# Predicted effects of binder mutations against S-adenosylmethionine decarboxylase

The target is S-adenosylmethionine decarboxylase from Hyphomicrobiales.

Target sequence: MKFVNEGEFRVRQLFVDAYGCNMDLSDVDKIAAVAERGILSVGAQIRNRATEYFQPHGATIVYILAESHVIITTWPEYKYAAIDVLLCNLSMDPRRVSEEVIKLLSPSDINEQLIDRLIYTEGQNLESSQKMFEGAAE

Starting binder sequence: GRGPVAEYRVIVRVRTASGEEREFEQTVEASDDEEAELYAEAIAERGSDDPDDRISVRIIDPDGLTRNRNFQSKAILEEYVEELRRRA

The two are predicted to dock like this:
Amino acid sequence: MKFVNEGEFRVRQLFVDAYGCNMDLSDVDKIAAVAERGILSVGAQIRNRATEYFQPHGATIVYILAESHVIITTWPEYKYAAIDVLLCNLSMDPRRVSEEVIKLLSPSDINEQLIDRLIYTEGQNLESSQKMFEGAAE
Amino acid sequence: GRGPVAEYRVIVRVRTASGEEREFEQTVEASDDEEAELYAEAIAERGSDDPDDRISVRIIDPDGLTRNRNFQSKAILEEYVEELRRRA
Repeated sequence: MKFVNEGEFRVRQLFVDAYGCNMDLSDVDKIAAVAERGILSVGAQIRNRATEYFQPHGATIVYILAESHVIITTWPEYKYAAIDVLLCNLSMDPRRVSEEVIKLLSPSDINEQLIDRLIYTEGQNLESSQKMFEGAAE
Repeated sequence: GRGPVAEYRVIVRVRTASGEEREFEQTVEASDDEEAELYAEAIAERGSDDPDDRISVRIIDPDGLTRNRNFQSKAILEEYVEELRRRA
């Protein structure tokens, strides 16, 4: 049954801003090792990894997972890192990934946003069709 | 874990769908950061009346470390609190 589980299909995304990071943010290999450990701990499977280095400082690390992703971007000159975690299985806790990385980064301030993204809900197309017909009829 | 309790500052901000905002501050005593988070999130949950409320929970630990957690809705906060209780 494609959509019958609770009548909805949604994914959960966590955005983390880490400020005042007290570690060497240019140490991309160390950040990647910790991120990978967090990803494995939630039972996610890494399908691909890409890293892009910026001039003069910073990097983006992208993990493409089965149906999800984890992205970490650093600005060493600002002692700042961003962590984006999208997991498409609500039983997988994105905090298990982000908390391992946050621990390594040792920030002084953390800002987090937790968002559900609704992909499908039962009856969604019917409501839109009704509004379209009502407008067209007049 | 268990340790001596320490004082955490909790600042909750609630924004309704109509755009009204309110903010309140409460001090909690907790033995570690995980316990403080559970108390803070529970306080925030009770301070919100509408499942569509946007909620911000800021915790300042005894050393001055701040963590601000933003929930797109009360429903998401409720799931988060339930998960924290399962782990406790």

All structures and effects below were computed with a structure prediction model, and none has been confirmed by experiment.

## Round 1: leucine 65 to isoleucine, arginine 87 to glutamine

Round 1 evaluated leucine 65 to isoleucine on strand 4 together with arginine 87 to glutamine on helix 2. This binder was predicted to bind more strongly than the starting design, and both mutations were carried forward. Residue 65 packed against the target's Ser108 before and after. Arg87 had formed a salt bridge with the target's Asp93 while sitting near the like-charged Arg95 and Arg96; Gln87 made only slight contact there. These contacts do not clearly explain the gain, and the two mutations were not separated.

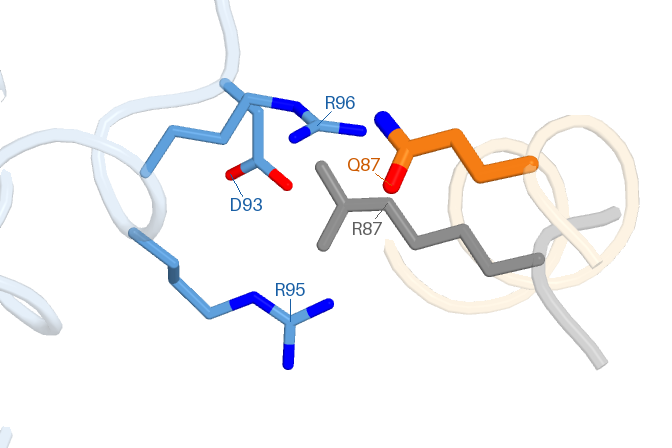
Close-up of arginine 87 to glutamine, with the old side chain in gray, the new one in orange and the target's Asp93, Arg95 and Arg96 in blue. Throughout, dashed lines are the polar contacts of just the one model drawn; the text counts only contacts that most of the models share.

## Round 2: glutamic acid 37 to asparagine, glutamine 72 to alanine

Round 2 combined glutamic acid 37 to asparagine on helix 1 with glutamine 72 to alanine in the loop after strand 4. Predicted binding by this variant trailed that of the running best, which was kept. Residue 37 had no steady target contact in either form. Gln72 had packed on the target's Ile115, whereas Ala72 only grazed Leu114. The short alanine side chain probably left part of that surface uncovered, though the pair was tested together.

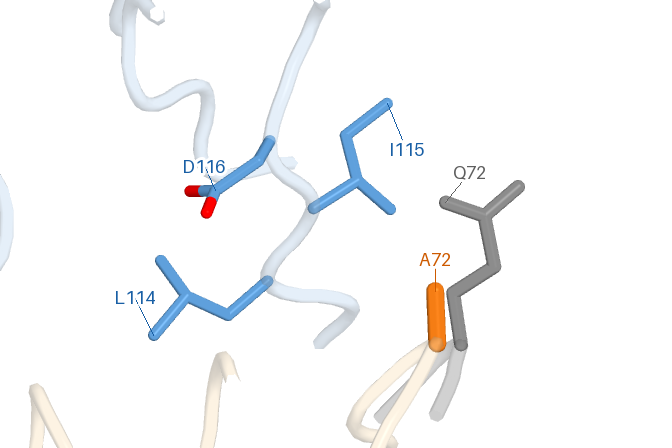
Close-up of glutamine 72 to alanine, with the target's Leu114, Ile115 and Asp116.

## Round 3: isoleucine 76 to lysine

Round 3 tested isoleucine 76 to lysine on helix 2, alone. The variant's engagement with the target was predicted to fade severely, and the running best stayed in place. Ile76 had packed on the target's Leu114 and Asp116. The lysine variant gave no reliable placement, so its contacts could not be read. A likely reason is that a charged side chain is a poor replacement for a greasy one beside Leu114, even with the acidic Asp116 close by.

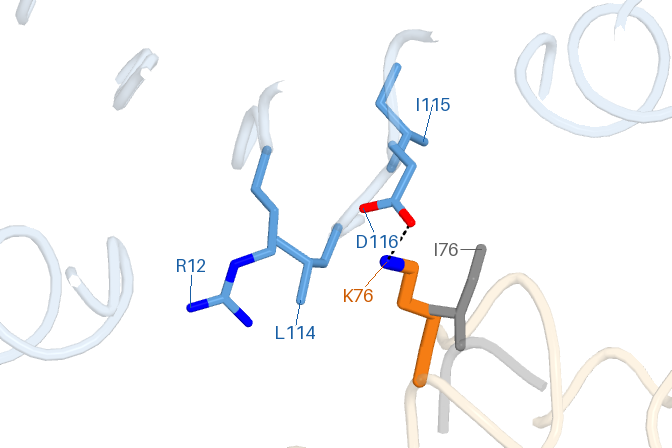
Close-up of isoleucine 76 to lysine, with the target's Arg12, Leu114, Ile115 and Asp116.

## Round 4: glutamic acid 7 to arginine, tyrosine 80 to leucine

Round 4 paired glutamic acid 7 to arginine on strand 1 with tyrosine 80 to leucine on helix 2. This binder was predicted to bind about as strongly as the running best and was not adopted. Residue 7 had no steady target contact throughout. Tyr80 had packed on the target's Arg95 and Leu114; Leu80 kept only Arg95. Elsewhere, the binder's Gln72 gained hydrogen bonds to Leu114 and to the backbone of Asp116, which may have offset the lost packing.

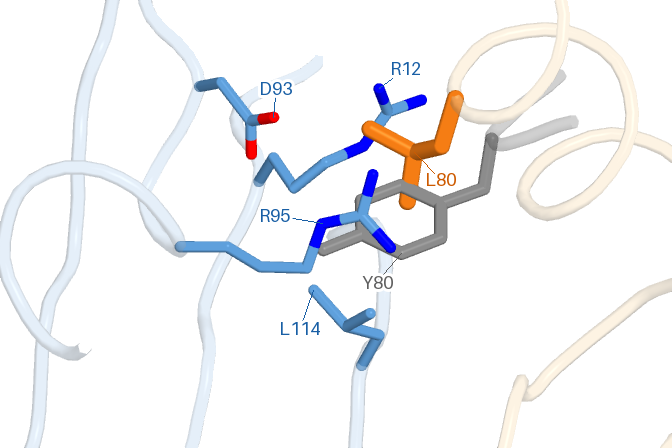
Close-up of tyrosine 80 to leucine, with the target's Arg12, Asp93, Arg95 and Leu114.

## Round 5: glutamic acid 37 to valine

Round 5 returned to helix 1 with glutamic acid 37 to valine as the only mutation. Predicted binding by the variant resembled that of the running best, which was retained. Neither side chain had a steady target contact, in keeping with the small effect. Two contacts did disappear elsewhere: the binder's Arg69 lost its salt bridge with the target's Glu99, and Ile76 no longer packed on Leu114. The contacts do not show why these losses cost so little.

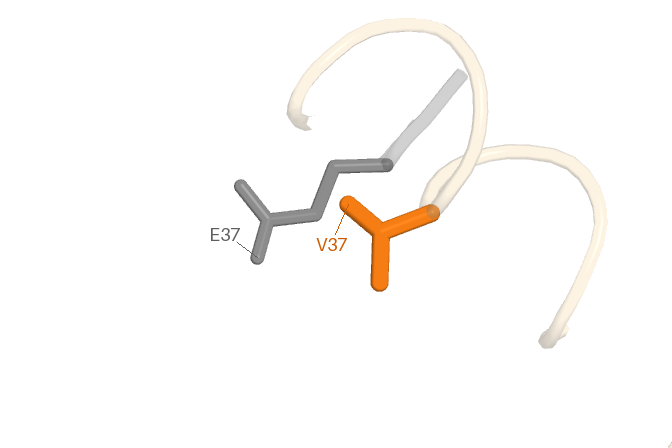
Close-up of glutamic acid 37 to valine, with the old binder laid onto the new pose and no target residue near enough to be drawn.

## Round 6: glutamic acid 41 to aspartic acid, glutamine 72 to leucine

Round 6 joined glutamic acid 41 to aspartic acid on helix 1 with glutamine 72 to leucine in the loop. The variant's engagement with the target was predicted to weaken greatly, so neither mutation was kept. Glu41 had no steady target contact beforehand, while Gln72 packed on the target's Ile115. The new complex could not be modelled with confidence. Leucine has the bulk to cover Ile115 but lacks glutamine's polar group, which may matter here; the aspartic acid cannot be excluded as a cause.

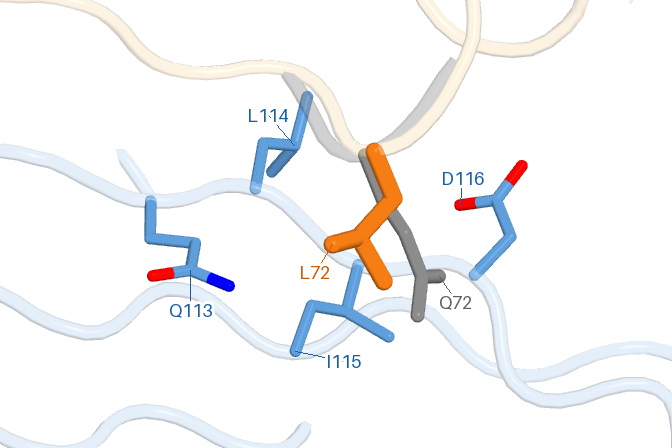
Close-up of glutamine 72 to leucine, with the target's Gln113, Leu114, Ile115 and Asp116.

## Round 7: isoleucine 65 to asparagine, arginine 69 to lysine

Round 7 changed two strand 4 residues, isoleucine 65 to asparagine and arginine 69 to lysine. This binder was predicted to bind more strongly than the running best, and both mutations were carried forward. Asn65 still packed on the target's Ser108, where a polar side chain plausibly suits a polar neighbor. Lys69 kept the salt bridge with Glu112 but gave up the one with Glu99. Nearby, the backbone of the binder's Thr66 gained a hydrogen bond to Asp109, while Asn68 exchanged a hydrogen bond to Asn111 for packing. The contributions of the two mutations remain unresolved.

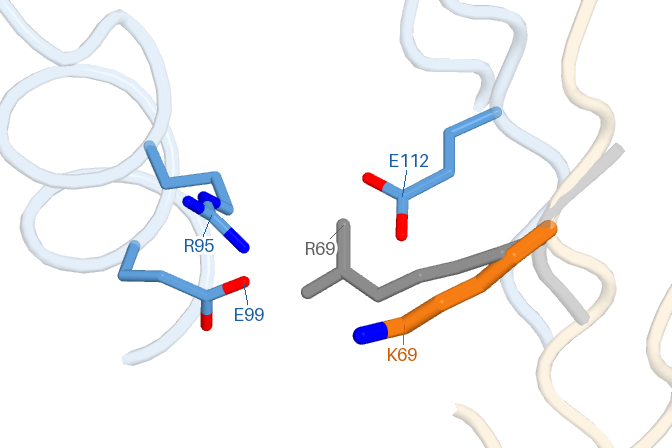
Close-up of arginine 69 to lysine, with the target's Arg95, Glu99 and Glu112.

## Round 8: glutamine 72 to phenylalanine

Round 8 tested glutamine 72 to phenylalanine by itself. Predicted binding by the variant trailed that of the running best, which was left unchanged. Phe72 preserved the backbone pairing with the target's Leu114 and the packing on Ile115. It lost the side-chain hydrogen bond that Gln72 had made to the backbone of Asp116, a likely cost of replacing a polar group with a nonpolar ring. The binder's Glu79 also lost its salt bridge with Arg10.

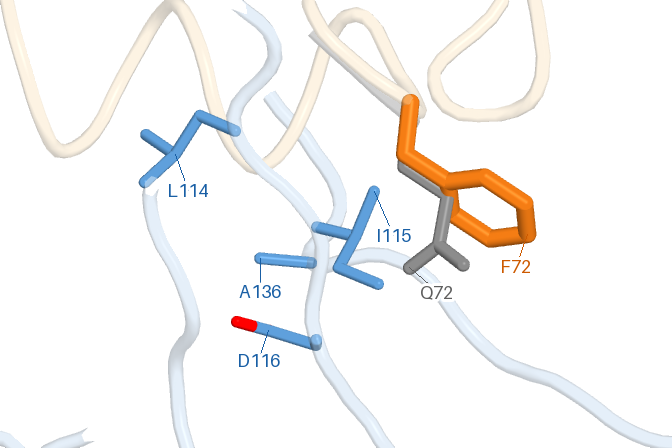
Close-up of glutamine 72 to phenylalanine, with the target's Leu114, Ile115, Asp116 and Ala136.

## Round 9: tyrosine 80 to leucine

Round 9 tested tyrosine 80 to leucine alone, on the background carrying Asn65 and Lys69. The variant's engagement with the target was predicted to strengthen, and Leu80 was carried forward. Leu80 still packed on the target's Arg95, but the hydrogen bonds to Arg95 and the packing on Leu114 were gone. The binder's Leu84 also left Arg95, and Lys69 came near that like-charged residue. The listed contacts therefore do not explain the improvement.

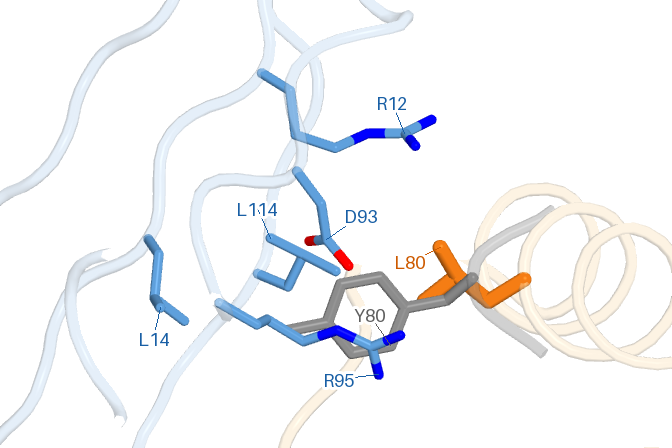
Close-up of tyrosine 80 to leucine, with the target's Arg12, Leu14, Asp93, Arg95 and Leu114.

## Round 10: asparagine 68 to phenylalanine, glutamine 72 to tryptophan

Round 10 introduced two large aromatic residues, asparagine 68 to phenylalanine on strand 4 and glutamine 72 to tryptophan in the loop. This binder was predicted to bind far more weakly than the running best, and both mutations were dropped. Asn68 had paired through its backbone with the target's Ile110 and Glu112 and packed on Asn111. Gln72 had packed on Ile115 and bonded to the backbone of Asp116. No trustworthy pose replaced these contacts. Bulky, mostly nonpolar rings probably suit these polar surroundings poorly, but the two effects cannot be separated.

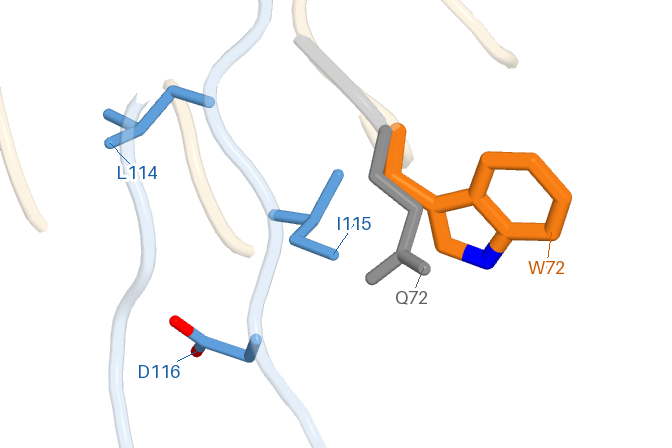
Close-up of glutamine 72 to tryptophan, laid onto the earlier design's pose, with the target's Leu114, Ile115 and Asp116.

## Round 11: arginine 15 to glutamic acid, arginine 54 to lysine

Round 11 combined arginine 15 to glutamic acid on strand 1 with arginine 54 to lysine on strand 3. Predicted binding by this variant resembled that of the running best, which was retained. Neither position had a steady target contact before or after, which fits the lack of a visible effect.

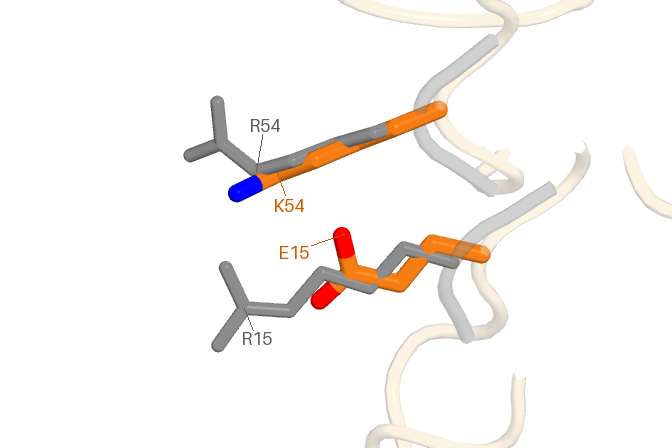
Close-up of arginine 54 to lysine and arginine 15 to glutamic acid, with no target residue near enough to be drawn.

## Round 12: glutamic acid 41 to arginine, glutamine 72 to threonine

Round 12 paired glutamic acid 41 to arginine on helix 1 with glutamine 72 to threonine in the loop. The variant's engagement with the target was predicted to fade sharply, and the running best was kept. Glu41 now formed a salt bridge with the target's Arg95, so arginine would be expected to repel it. Threonine is polar but shorter than glutamine. The prediction did not settle on a pose, leaving the share of each mutation unknown.

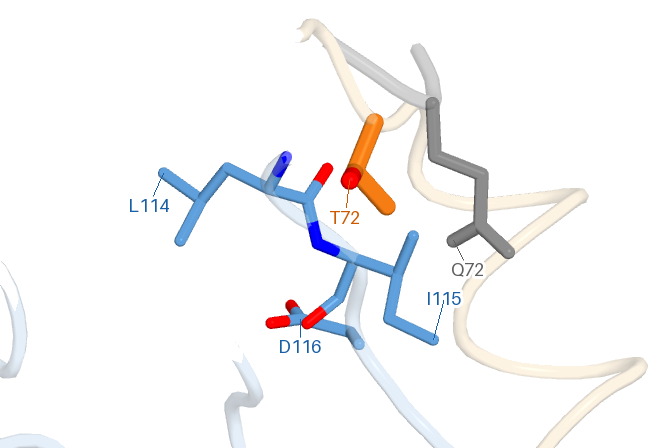
Close-up of glutamine 72 to threonine, laid onto the earlier design's pose, with the target's Leu114, Ile115 and Asp116.

## Round 13: arginine 67 to glutamic acid

Round 13 tested a single charge reversal on strand 4, arginine 67 to glutamic acid. This binder was predicted to bind far more weakly than the running best and was not adopted. Arg67 had formed salt bridges with the target's Glu99 and Glu112 and packed on Ile110. Glutamic acid would likely repel both acidic residues, and no dependable pose was obtained.

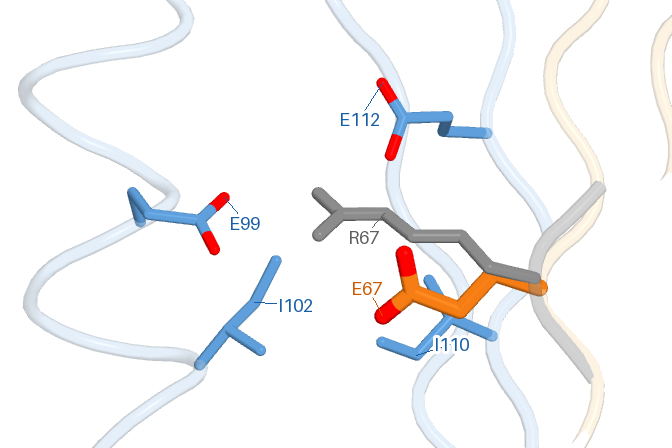
Close-up of arginine 67 to glutamic acid, laid onto the earlier design's pose, with the target's Glu99, Ile102, Ile110 and Glu112.

## Round 14: arginine 15 to glutamic acid, glutamine 87 to arginine

Round 14 joined arginine 15 to glutamic acid on strand 1 with glutamine 87 to arginine on helix 2, restoring the starting residue at 87. Predicted binding by this variant surpassed that of the running best, and both mutations were carried forward. Neither residue had a steady target contact before or after, so the contacts offer no explanation. Nor can the gain be assigned to either mutation.

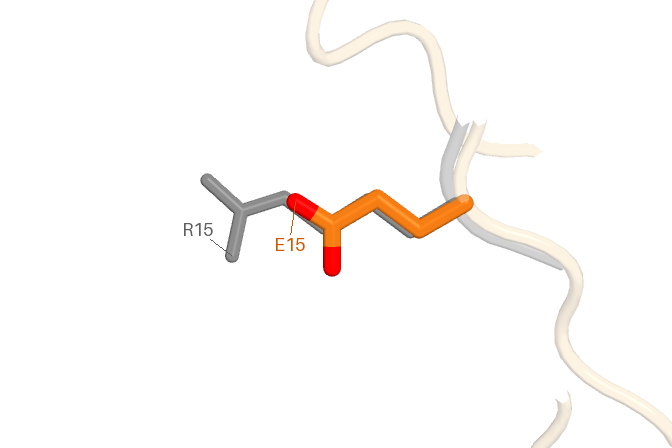
Close-up of arginine 15 to glutamic acid, with no target residue near enough to be drawn.

## Round 15: asparagine 65 to serine, phenylalanine 71 to tyrosine

Round 15 altered strand 4 through asparagine 65 to serine and phenylalanine 71 to tyrosine. The variant's engagement with the target was predicted to fall steeply, and neither mutation was kept. Ser65 formed a hydrogen bond to the backbone of the target's Ser108, Tyr71 still packed on Leu114, and the binder's Lys69 regained a salt bridge with Glu112. Against these, Arg67 lost its salt bridge with Glu99. That loss may have contributed, but it hardly accounts for so large a drop.

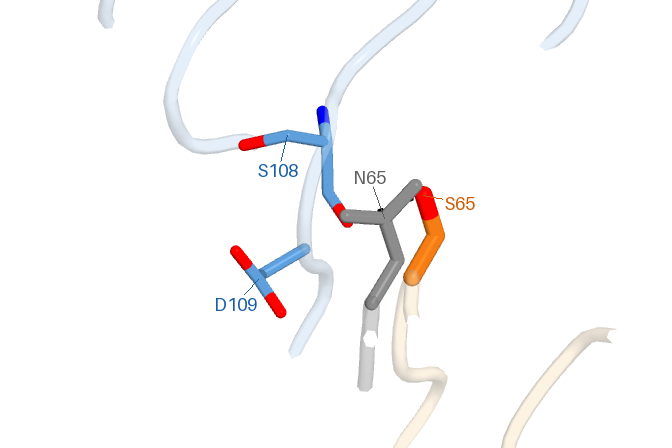
Close-up of asparagine 65 to serine, with the target's Ser108 and Asp109.

## Round 16: asparagine 65 to arginine, glutamic acid 79 to lysine

Round 16 combined asparagine 65 to arginine on strand 4 with glutamic acid 79 to lysine on helix 2. This binder was predicted to bind far more weakly than the running best, which remained unchanged. Arg65 still packed on the target's Ser108. Glu79 had formed salt bridges with Arg10 and Arg12; Lys79 bonded with Asp116 instead. Placing a positive charge near two arginines was probably unfavorable, although the change at 65 may also have contributed.

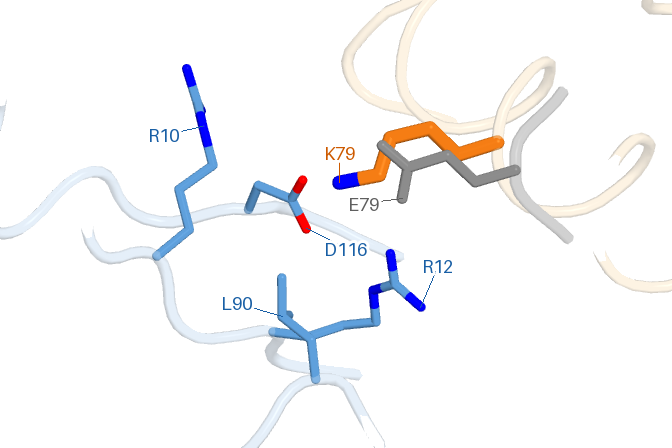
Close-up of glutamic acid 79 to lysine, with the target's Arg10, Arg12, Leu90 and Asp116.

## Final design

The round 14 binder remained the overall best and was predicted to bind far more strongly than the starting design. It differs from the start by Glu15, Asn65, Lys69 and Leu80.

Final binder sequence: GRGPVAEYRVIVRVETASGEEREFEQTVEASDDEEAELYAEAIAERGSDDPDDRISVRIIDPDGNTRNKNFQSKAILEELVEELRRRA

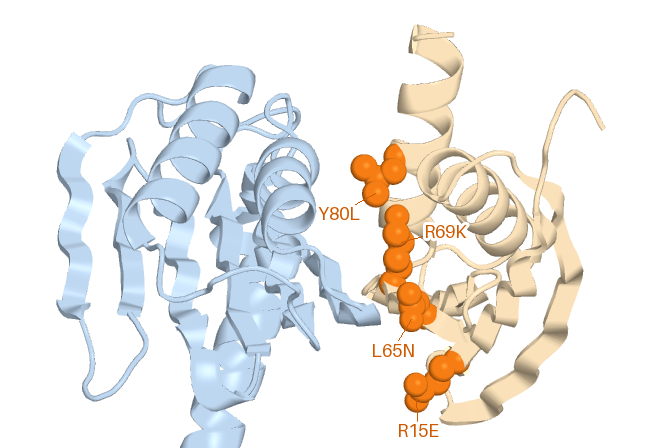
The whole final complex, with the target in pale blue, the binder in pale orange and the side chains that differ from the start as orange spheres.

## What this target wants from a binder

The predictions favor a strand that pairs with the target's 108–114 stretch, flanked by a helix carrying both nonpolar and acidic side chains. On the strand, position 67 needs a positive charge to face Glu99 and Glu112; reversing it alone was severely unfavorable. Position 69 tolerated lysine in place of arginine. Asparagine at 65 appeared in the best design, while serine and arginine there appeared only in much weaker pairs, so their own effects are uncertain.

In the loop, the predictions favor glutamine at 72, which combines reach with a polar group. Phenylalanine alone was worse, and alanine, leucine, tryptophan and threonine all appeared in weaker pairs.

On helix 2, position 76 calls for a nonpolar side chain against Leu114 and Ile115, and lysine should be avoided. Leucine at 80 was favored on the later background, for reasons the contacts do not reveal. Acidic residues at 79 and 41 suit the target's arginines, though the reversals there were tested only in pairs. Positions without steady target contact, such as 15 and 87, can still accompany a predicted gain, but these rounds do not show how.